The binder covered a largely helical surface of pyruvate carboxylase subunit B from Archaeoglobales, where aliphatic and aromatic side chains lay among glutamates and asparagines. The target sequence may represent a single domain of that protein.

Target: MKLKDEIIKALEDFFRSAKDYRRVQWELDNIIYPYIGNYIANGYLTKEEGKEIFEFCEKKLKELKNQGVQPSSS

Starting nanobody: EVQLVESGGGLVQPGGSLTLSCAASGFTFVFSLMAWYRQAPGKKRELVAGILFNTVLKYDDSVKGRFTISRDNAKNSVYLQMNSLRAEDTAVYYCARDHNGRGRPEYSVWGQGTLVTVSS

Predicted complex (target, then binder):
């Protein structure tokens, strides 16, 4: 299994257990996205693989918002 | 605060096996690059193996086929299975966590080390 696929699998579990849109957004911005950026910078992921992961996360975040788990005003 | 605790070192005969363990605490373990390094007397600390998620990133050529790195995210632990041990494997073994994913030893968090002695 490619590293990208392993990361997406772990992120699926993260989003599945999500209960609070604002907390999820915070963890993406402050923890997960920085790690992905570092993986790209160190050559563990290509830029294209990183883009796929970011797009996956944004899609899941949008789905979470649409399920009625809304952020306060941003 | 991140803490790394290595265990499993000892005295073993050539051809023998040991399993090293590293227990991690704090910070998000799943996203961390974990690695084993070793330092023999009078030598530089050298990378033995590295793992990110369940993907092995590297083995040193001298240990390929004999050592296996693995991790157990439920236990916040990383392991090094060492088989077919040789005298040249004698060293202090260090567990390391690359906090920012840079893969550089000077930016890693280190444990205290566990001594492996391979001697007849």

Residues were numbered sequentially along each chain, without an antibody scheme. Every structure and outcome here was computed, and none was measured.

At the start, the binder's Phe31, in CDR1, rested against target Leu11, Ile32 and Tyr35 and made a backbone hydrogen bond with target Tyr39. In CDR2, Leu52 and Phe53 both met target Leu3 and Tyr39. Each variant was built from and compared with the template, the best design so far.

## Variant 1

All told, the F53W and N54R variant was predicted to bind far more weakly. Binder Phe53 had nestled among target Leu3, Glu6, Ile7, Ala10 and Tyr39, and binder Asn54 had made a backbone hydrogen bond with Glu6. Larger side chains may have crowded this patch, but no reliable pose emerged to show it.

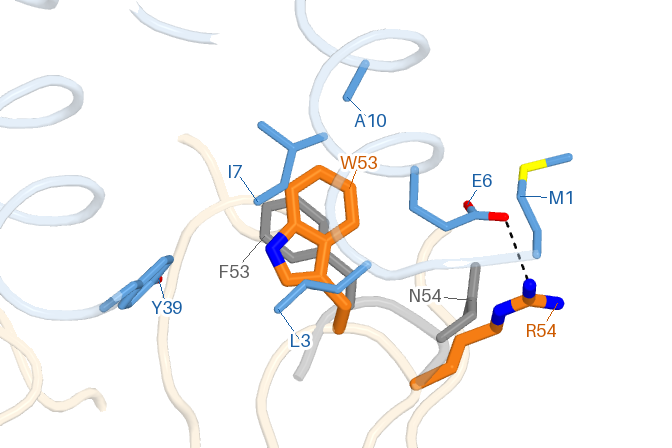
F53W and N54R near target Leu3, Glu6 and Tyr39, with old side chains gray, new ones orange and target residues blue. Only one of the repeated predictions is pictured each time, with dashes for its possible hydrogen bonds; the text follows the consensus of the predictions, so the two can differ.

## Variant 2

With S32A and L33I included, the binder was expected to outbind the template. Its Ser32 had only grazed target Tyr35, whereas alanine, lacking the polar hydroxyl, settled against it. Binder Ile33 kept leucine's contact with target Tyr44, and CDR3 gained backbone hydrogen bonds with target Asn38, Asn42 and Tyr44. Either swap could have helped, and both were carried forward.

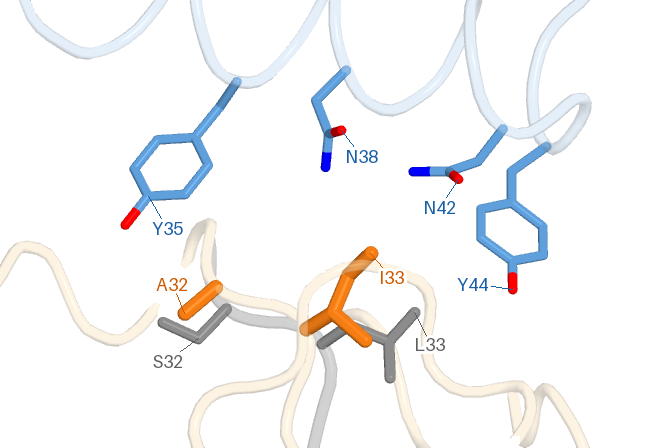
S32A and L33I beside target Tyr35, Asn38, Asn42 and Tyr44.

## Variant 3

The L52S and R102V variant probably bound far less strongly, by prediction, and could not be placed reliably. Serine removed most of the nonpolar surface that had met target Leu3 and Tyr39, while valine's side chain could not reproduce binder Arg102's hydrogen bond to target Tyr44.

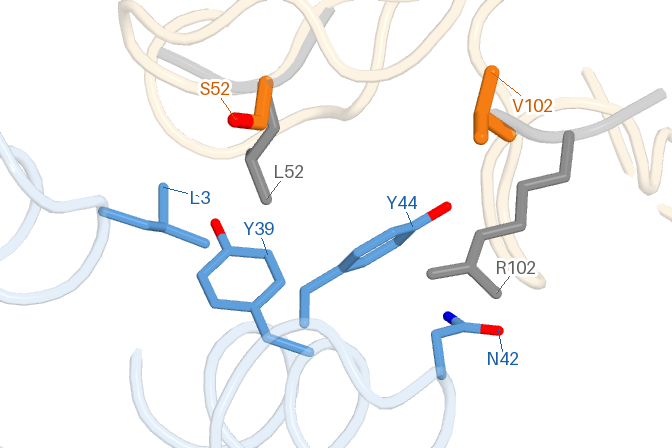
L52S and R102V, laid onto the template's pose, near target Leu3, Tyr39 and Tyr44.

## Variant 4

Overall, the T55R and H99Q variant was modelled as binding about as well as the template, which was kept. Binder Arg55 lost threonine's hydrogen bond to target Glu6 and merely brushed the target's N-terminus. Binder Gln99 lost the backbone bond with target Asn42 but added side-chain bonding to target Asn38, perhaps in compensation.

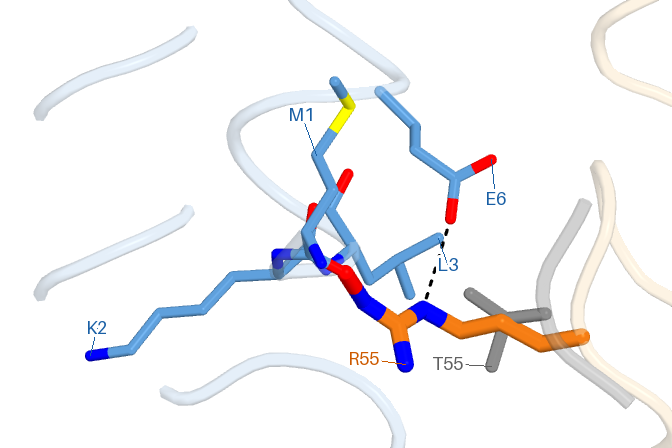
T55R near target Met1, Lys2, Leu3 and Glu6.

## Variant 5

Carrying F31L and N54P, the binder was predicted to fall far below the template. No dependable pose resulted. Leucine offered less surface than phenylalanine to target Leu11, Ile32 and Tyr35, and proline may have disturbed the backbone bond with target Glu6.

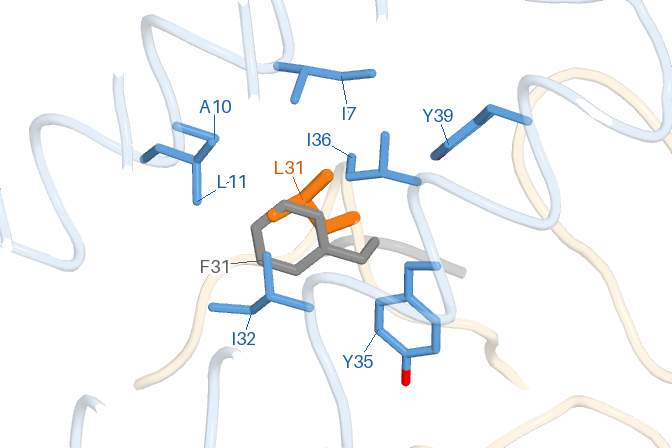
F31L among target Leu11, Ile32, Tyr35 and Tyr39.

## Variant 6

The L52V and F53W variant likely bound less strongly, as computed. The binder's shorter Val52 kept target Tyr39 but no longer reached target Leu3. Binder Trp53 retained phenylalanine's partners and added a hydrogen bond to Tyr39, yet CDR1 lost some packing against target Leu11 and Tyr35, suggesting a looser fit nearby.

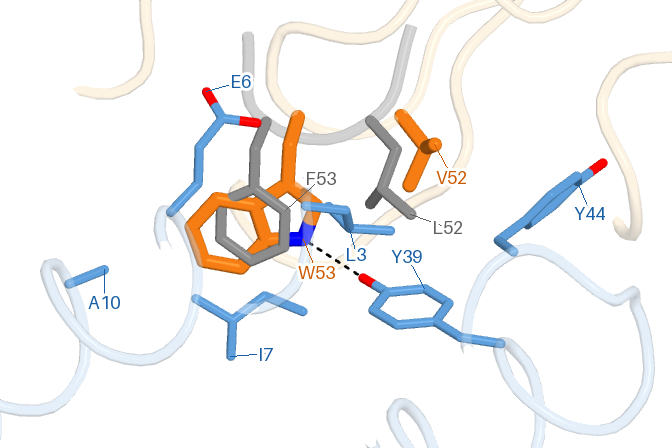
L52V and F53W beside target Leu3, Glu6 and Tyr39.

## Variant 7

Taken together, A32L and L52T gave far weaker predicted binding, with no trustworthy pose. Leucine may have been too bulky where alanine had met target Tyr35, and threonine too short and polar for target Leu3 and Tyr39.

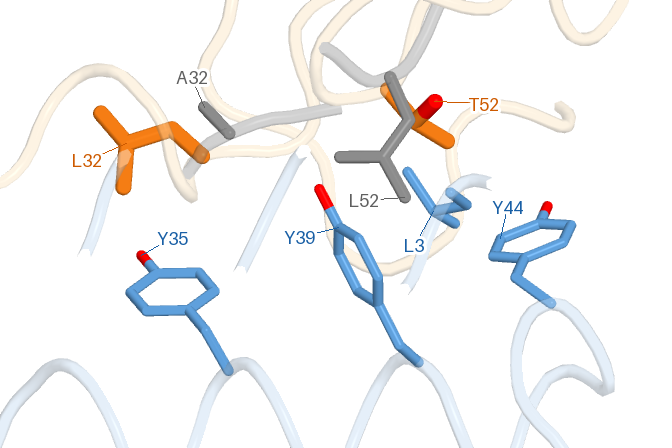
A32L and L52T near target Leu3, Tyr35 and Tyr39.

## Variant 8

With F31I and G101L present, the binder was expected to trail the template badly, and its placement was uncertain. Isoleucine replaced the flat ring that had lain against target Leu11, Ile32 and Tyr35. Binder Gly101 had hardly met target Tyr44, but its flexibility may have mattered to CDR3.

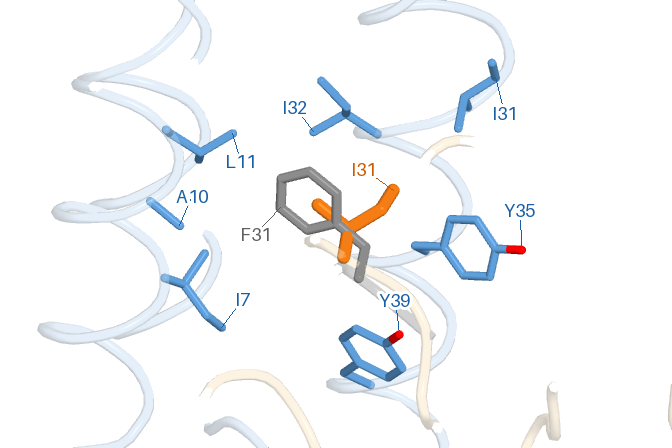
F31I among target Leu11, Ile32 and Tyr35.

## Variant 9

The F53G and T55R variant probably bound far less strongly, according to the prediction, which yielded no convincing pose. Giving up binder Thr55's bond to target Glu6 had been tolerated in variant 4. The likelier cause was therefore the missing ring, which had spanned target Leu3, Ile7, Ala10 and Tyr39.

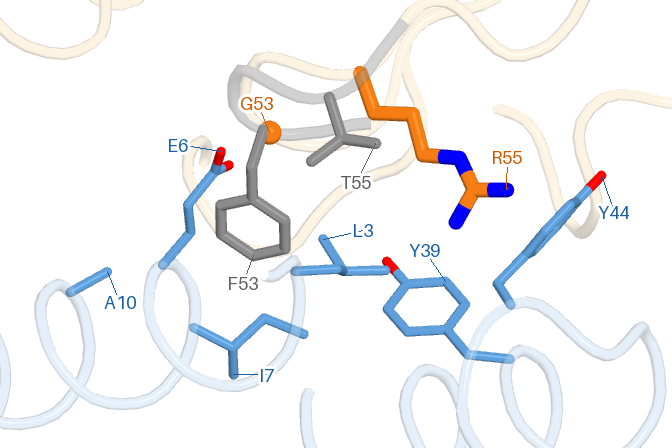
F53G and T55R near target Leu3, Glu6, Ile7 and Tyr39.

## Variant 10

On balance, the A32M and H99Y variant was computed to bind more weakly. Binder Met32 only skimmed target Tyr35, where alanine had packed, and binder Tyr99 lost the backbone bonds with target Asn38 and Asn42. CDR2 also lost its hydrogen bonds to target Glu6. New CDR1 packing elsewhere apparently did not compensate.

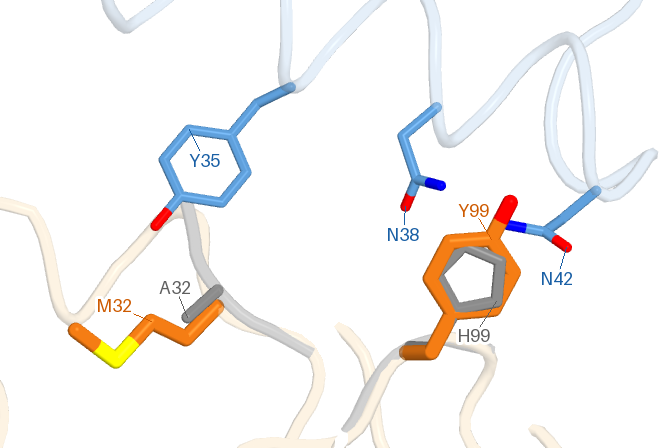
A32M and H99Y beside target Tyr35, Asn38 and Asn42.

## Variant 11

Once L52M and N100V were included, the binder was predicted to underperform the template by a wide margin. Its Met52 kept leucine's partners and added target Tyr44, but its Val100 lost asparagine's backbone bond with that tyrosine. Binder His99 also released target Asn42, so a loosened CDR3 may have contributed.

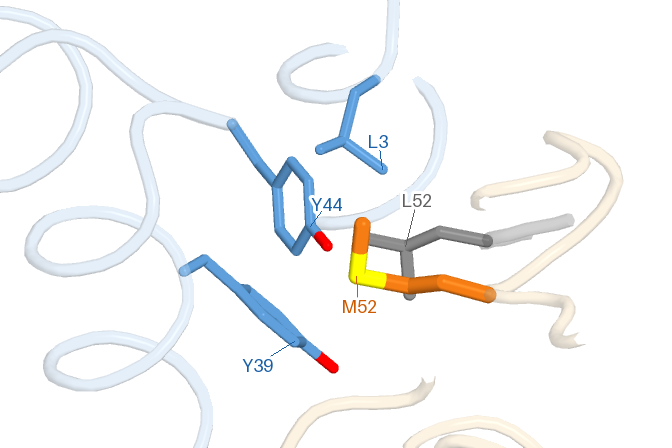
L52M against target Leu3, Tyr39 and Tyr44.

## Variant 12

The A32M and F53Y variant likely bound far less strongly, as modelled, and had no reliable pose. Methionine again put bulk beside target Tyr35, while tyrosine brought a hydroxyl to the mostly nonpolar patch around target Leu3 and Ile7. Either could have been responsible.

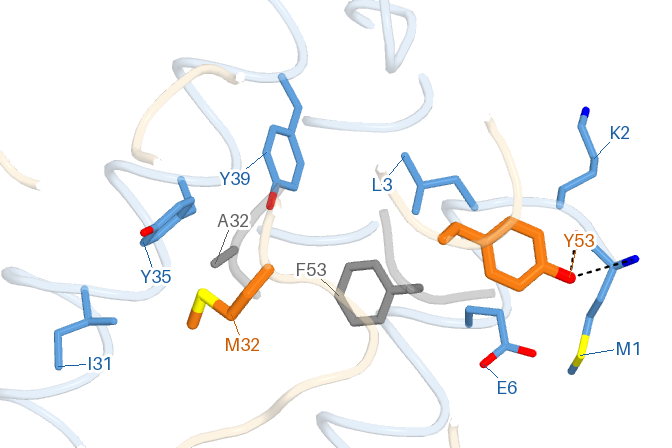
A32M and F53Y near target Leu3, Glu6, Tyr35 and Tyr39.

## Variant 13

All told, the N54V and L57I variant was predicted to bind more strongly, and it became the template. Binder Val54 packed against target Glu6 in place of a backbone bond, and binder Ile57 stayed on target Tyr44. Binder Leu52 now reached Tyr44 too, and binder His99 gained a hydrogen bond to target Asn38. These gains apparently outweighed the loss of the binder's Ala32 packing and Thr55 hydrogen bond.

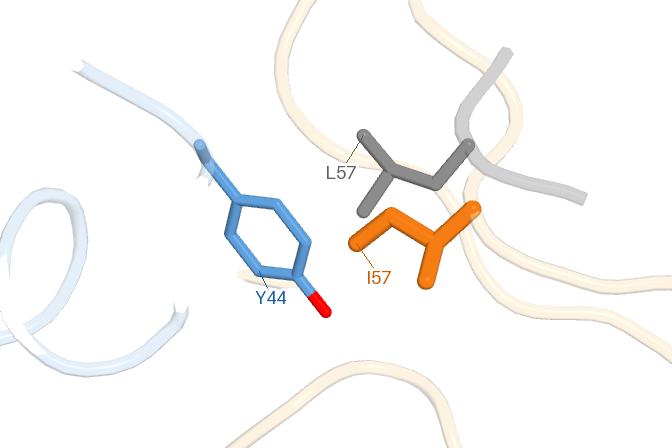
L57I beside target Tyr44.

## Variant 14

With V30Y and R97L in place, the binder was expected to fall well short of the template. Its Val30 and Arg97 had only brushed target Ala10 and Tyr35, respectively, and neither replacement held a contact. The pose shifted and CDR3 changed hydrogen-bond partners, so the large drop may have been indirect.

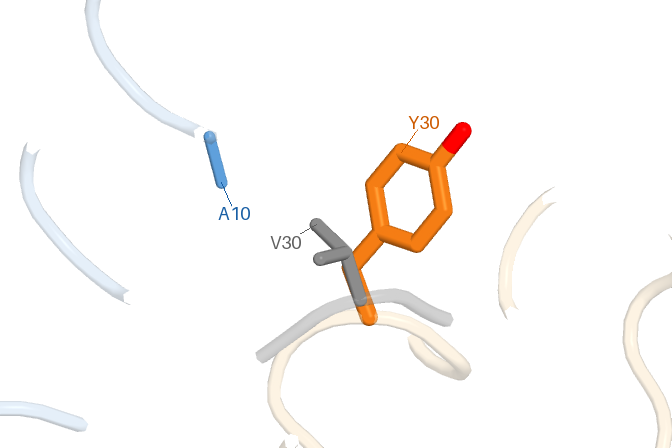
V30Y near target Ala10.

## Variant 15

The F31W and L52V variant probably bound far less strongly, by computation. Binder Trp31 kept phenylalanine's contacts and added packing against target Ile7 and Tyr39, while binder Val52 kept leucine's partners. CDR3 traded a backbone bond with target Asn38 for one with target Asn42. The contacts did not explain so large a drop.

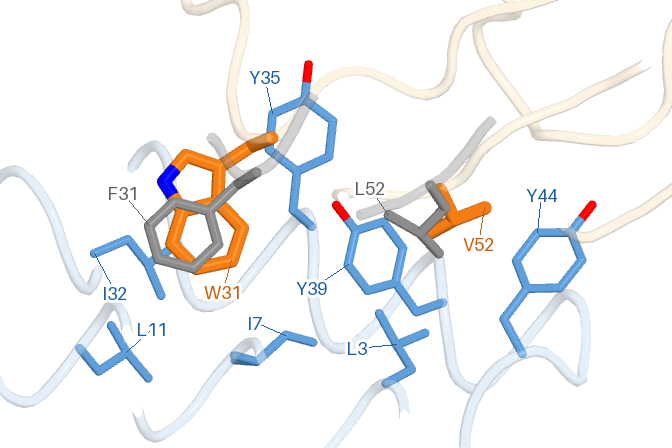
F31W and L52V among target Leu3, Ile7, Leu11, Tyr35 and Tyr39.

## Variant 16

Overall, the T28R and I57L variant was predicted to bind more strongly, and both swaps were kept. Binder Thr28 had rested on target Ile31. The longer, positively charged arginine instead lay against target Phe14 and formed a salt bridge with target Glu27. This plausibly helped, although the restored binder Leu57, still on target Tyr44, may also have contributed.

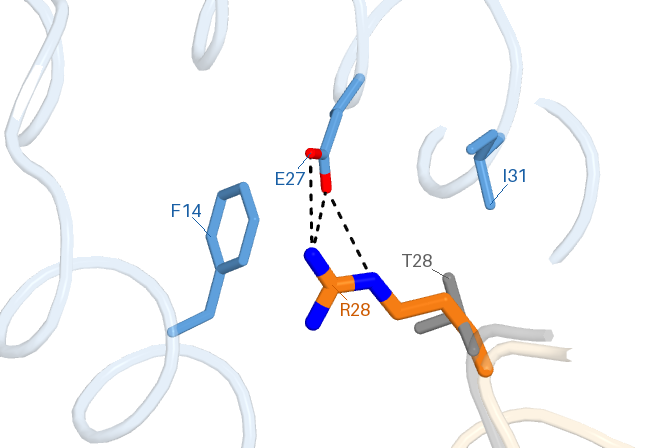
T28R near target Phe14, Glu27 and Ile31.

## What the predictions favored

Variant 16 was the best design, with far stronger predicted binding than the start. It carried T28R, S32A, L33I and N54V.

Final nanobody: EVQLVESGGGLVQPGGSLTLSCAASGFRFVFAIMAWYRQAPGKKRELVAGILFVTVLKYDDSVKGRFTISRDNAKNSVYLQMNSLRAEDTAVYYCARDHNGRGRPEYSVWGQGTLVTVSS

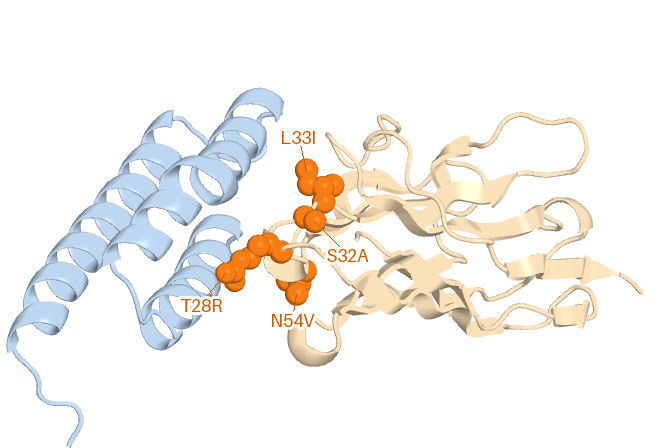
The final complex, with the target pale blue, the binder pale orange and side chains differing from the start as orange spheres.

The predictions favored a hydrophobic core of binder Phe31, Leu52 and Phe53 over the target's helices. Every variant that altered one of these fared worse, even with similar side chains, although swaps always came in pairs and none was isolated.

Around that core, the favored binder had a small residue at 32, aliphatic residues at 33 and 57, valine at 54 against target Glu6, and arginine at 28 reaching target Glu27. Its His99, Asn100 and Arg102 supplied hydrogen bonds to target Asn38, Asn42 and Tyr44. The predictions argued against resizing the binder's core or making it polar, adding bulk at 32, and placing larger or more hydrophobic residues where they might unsettle CDR3.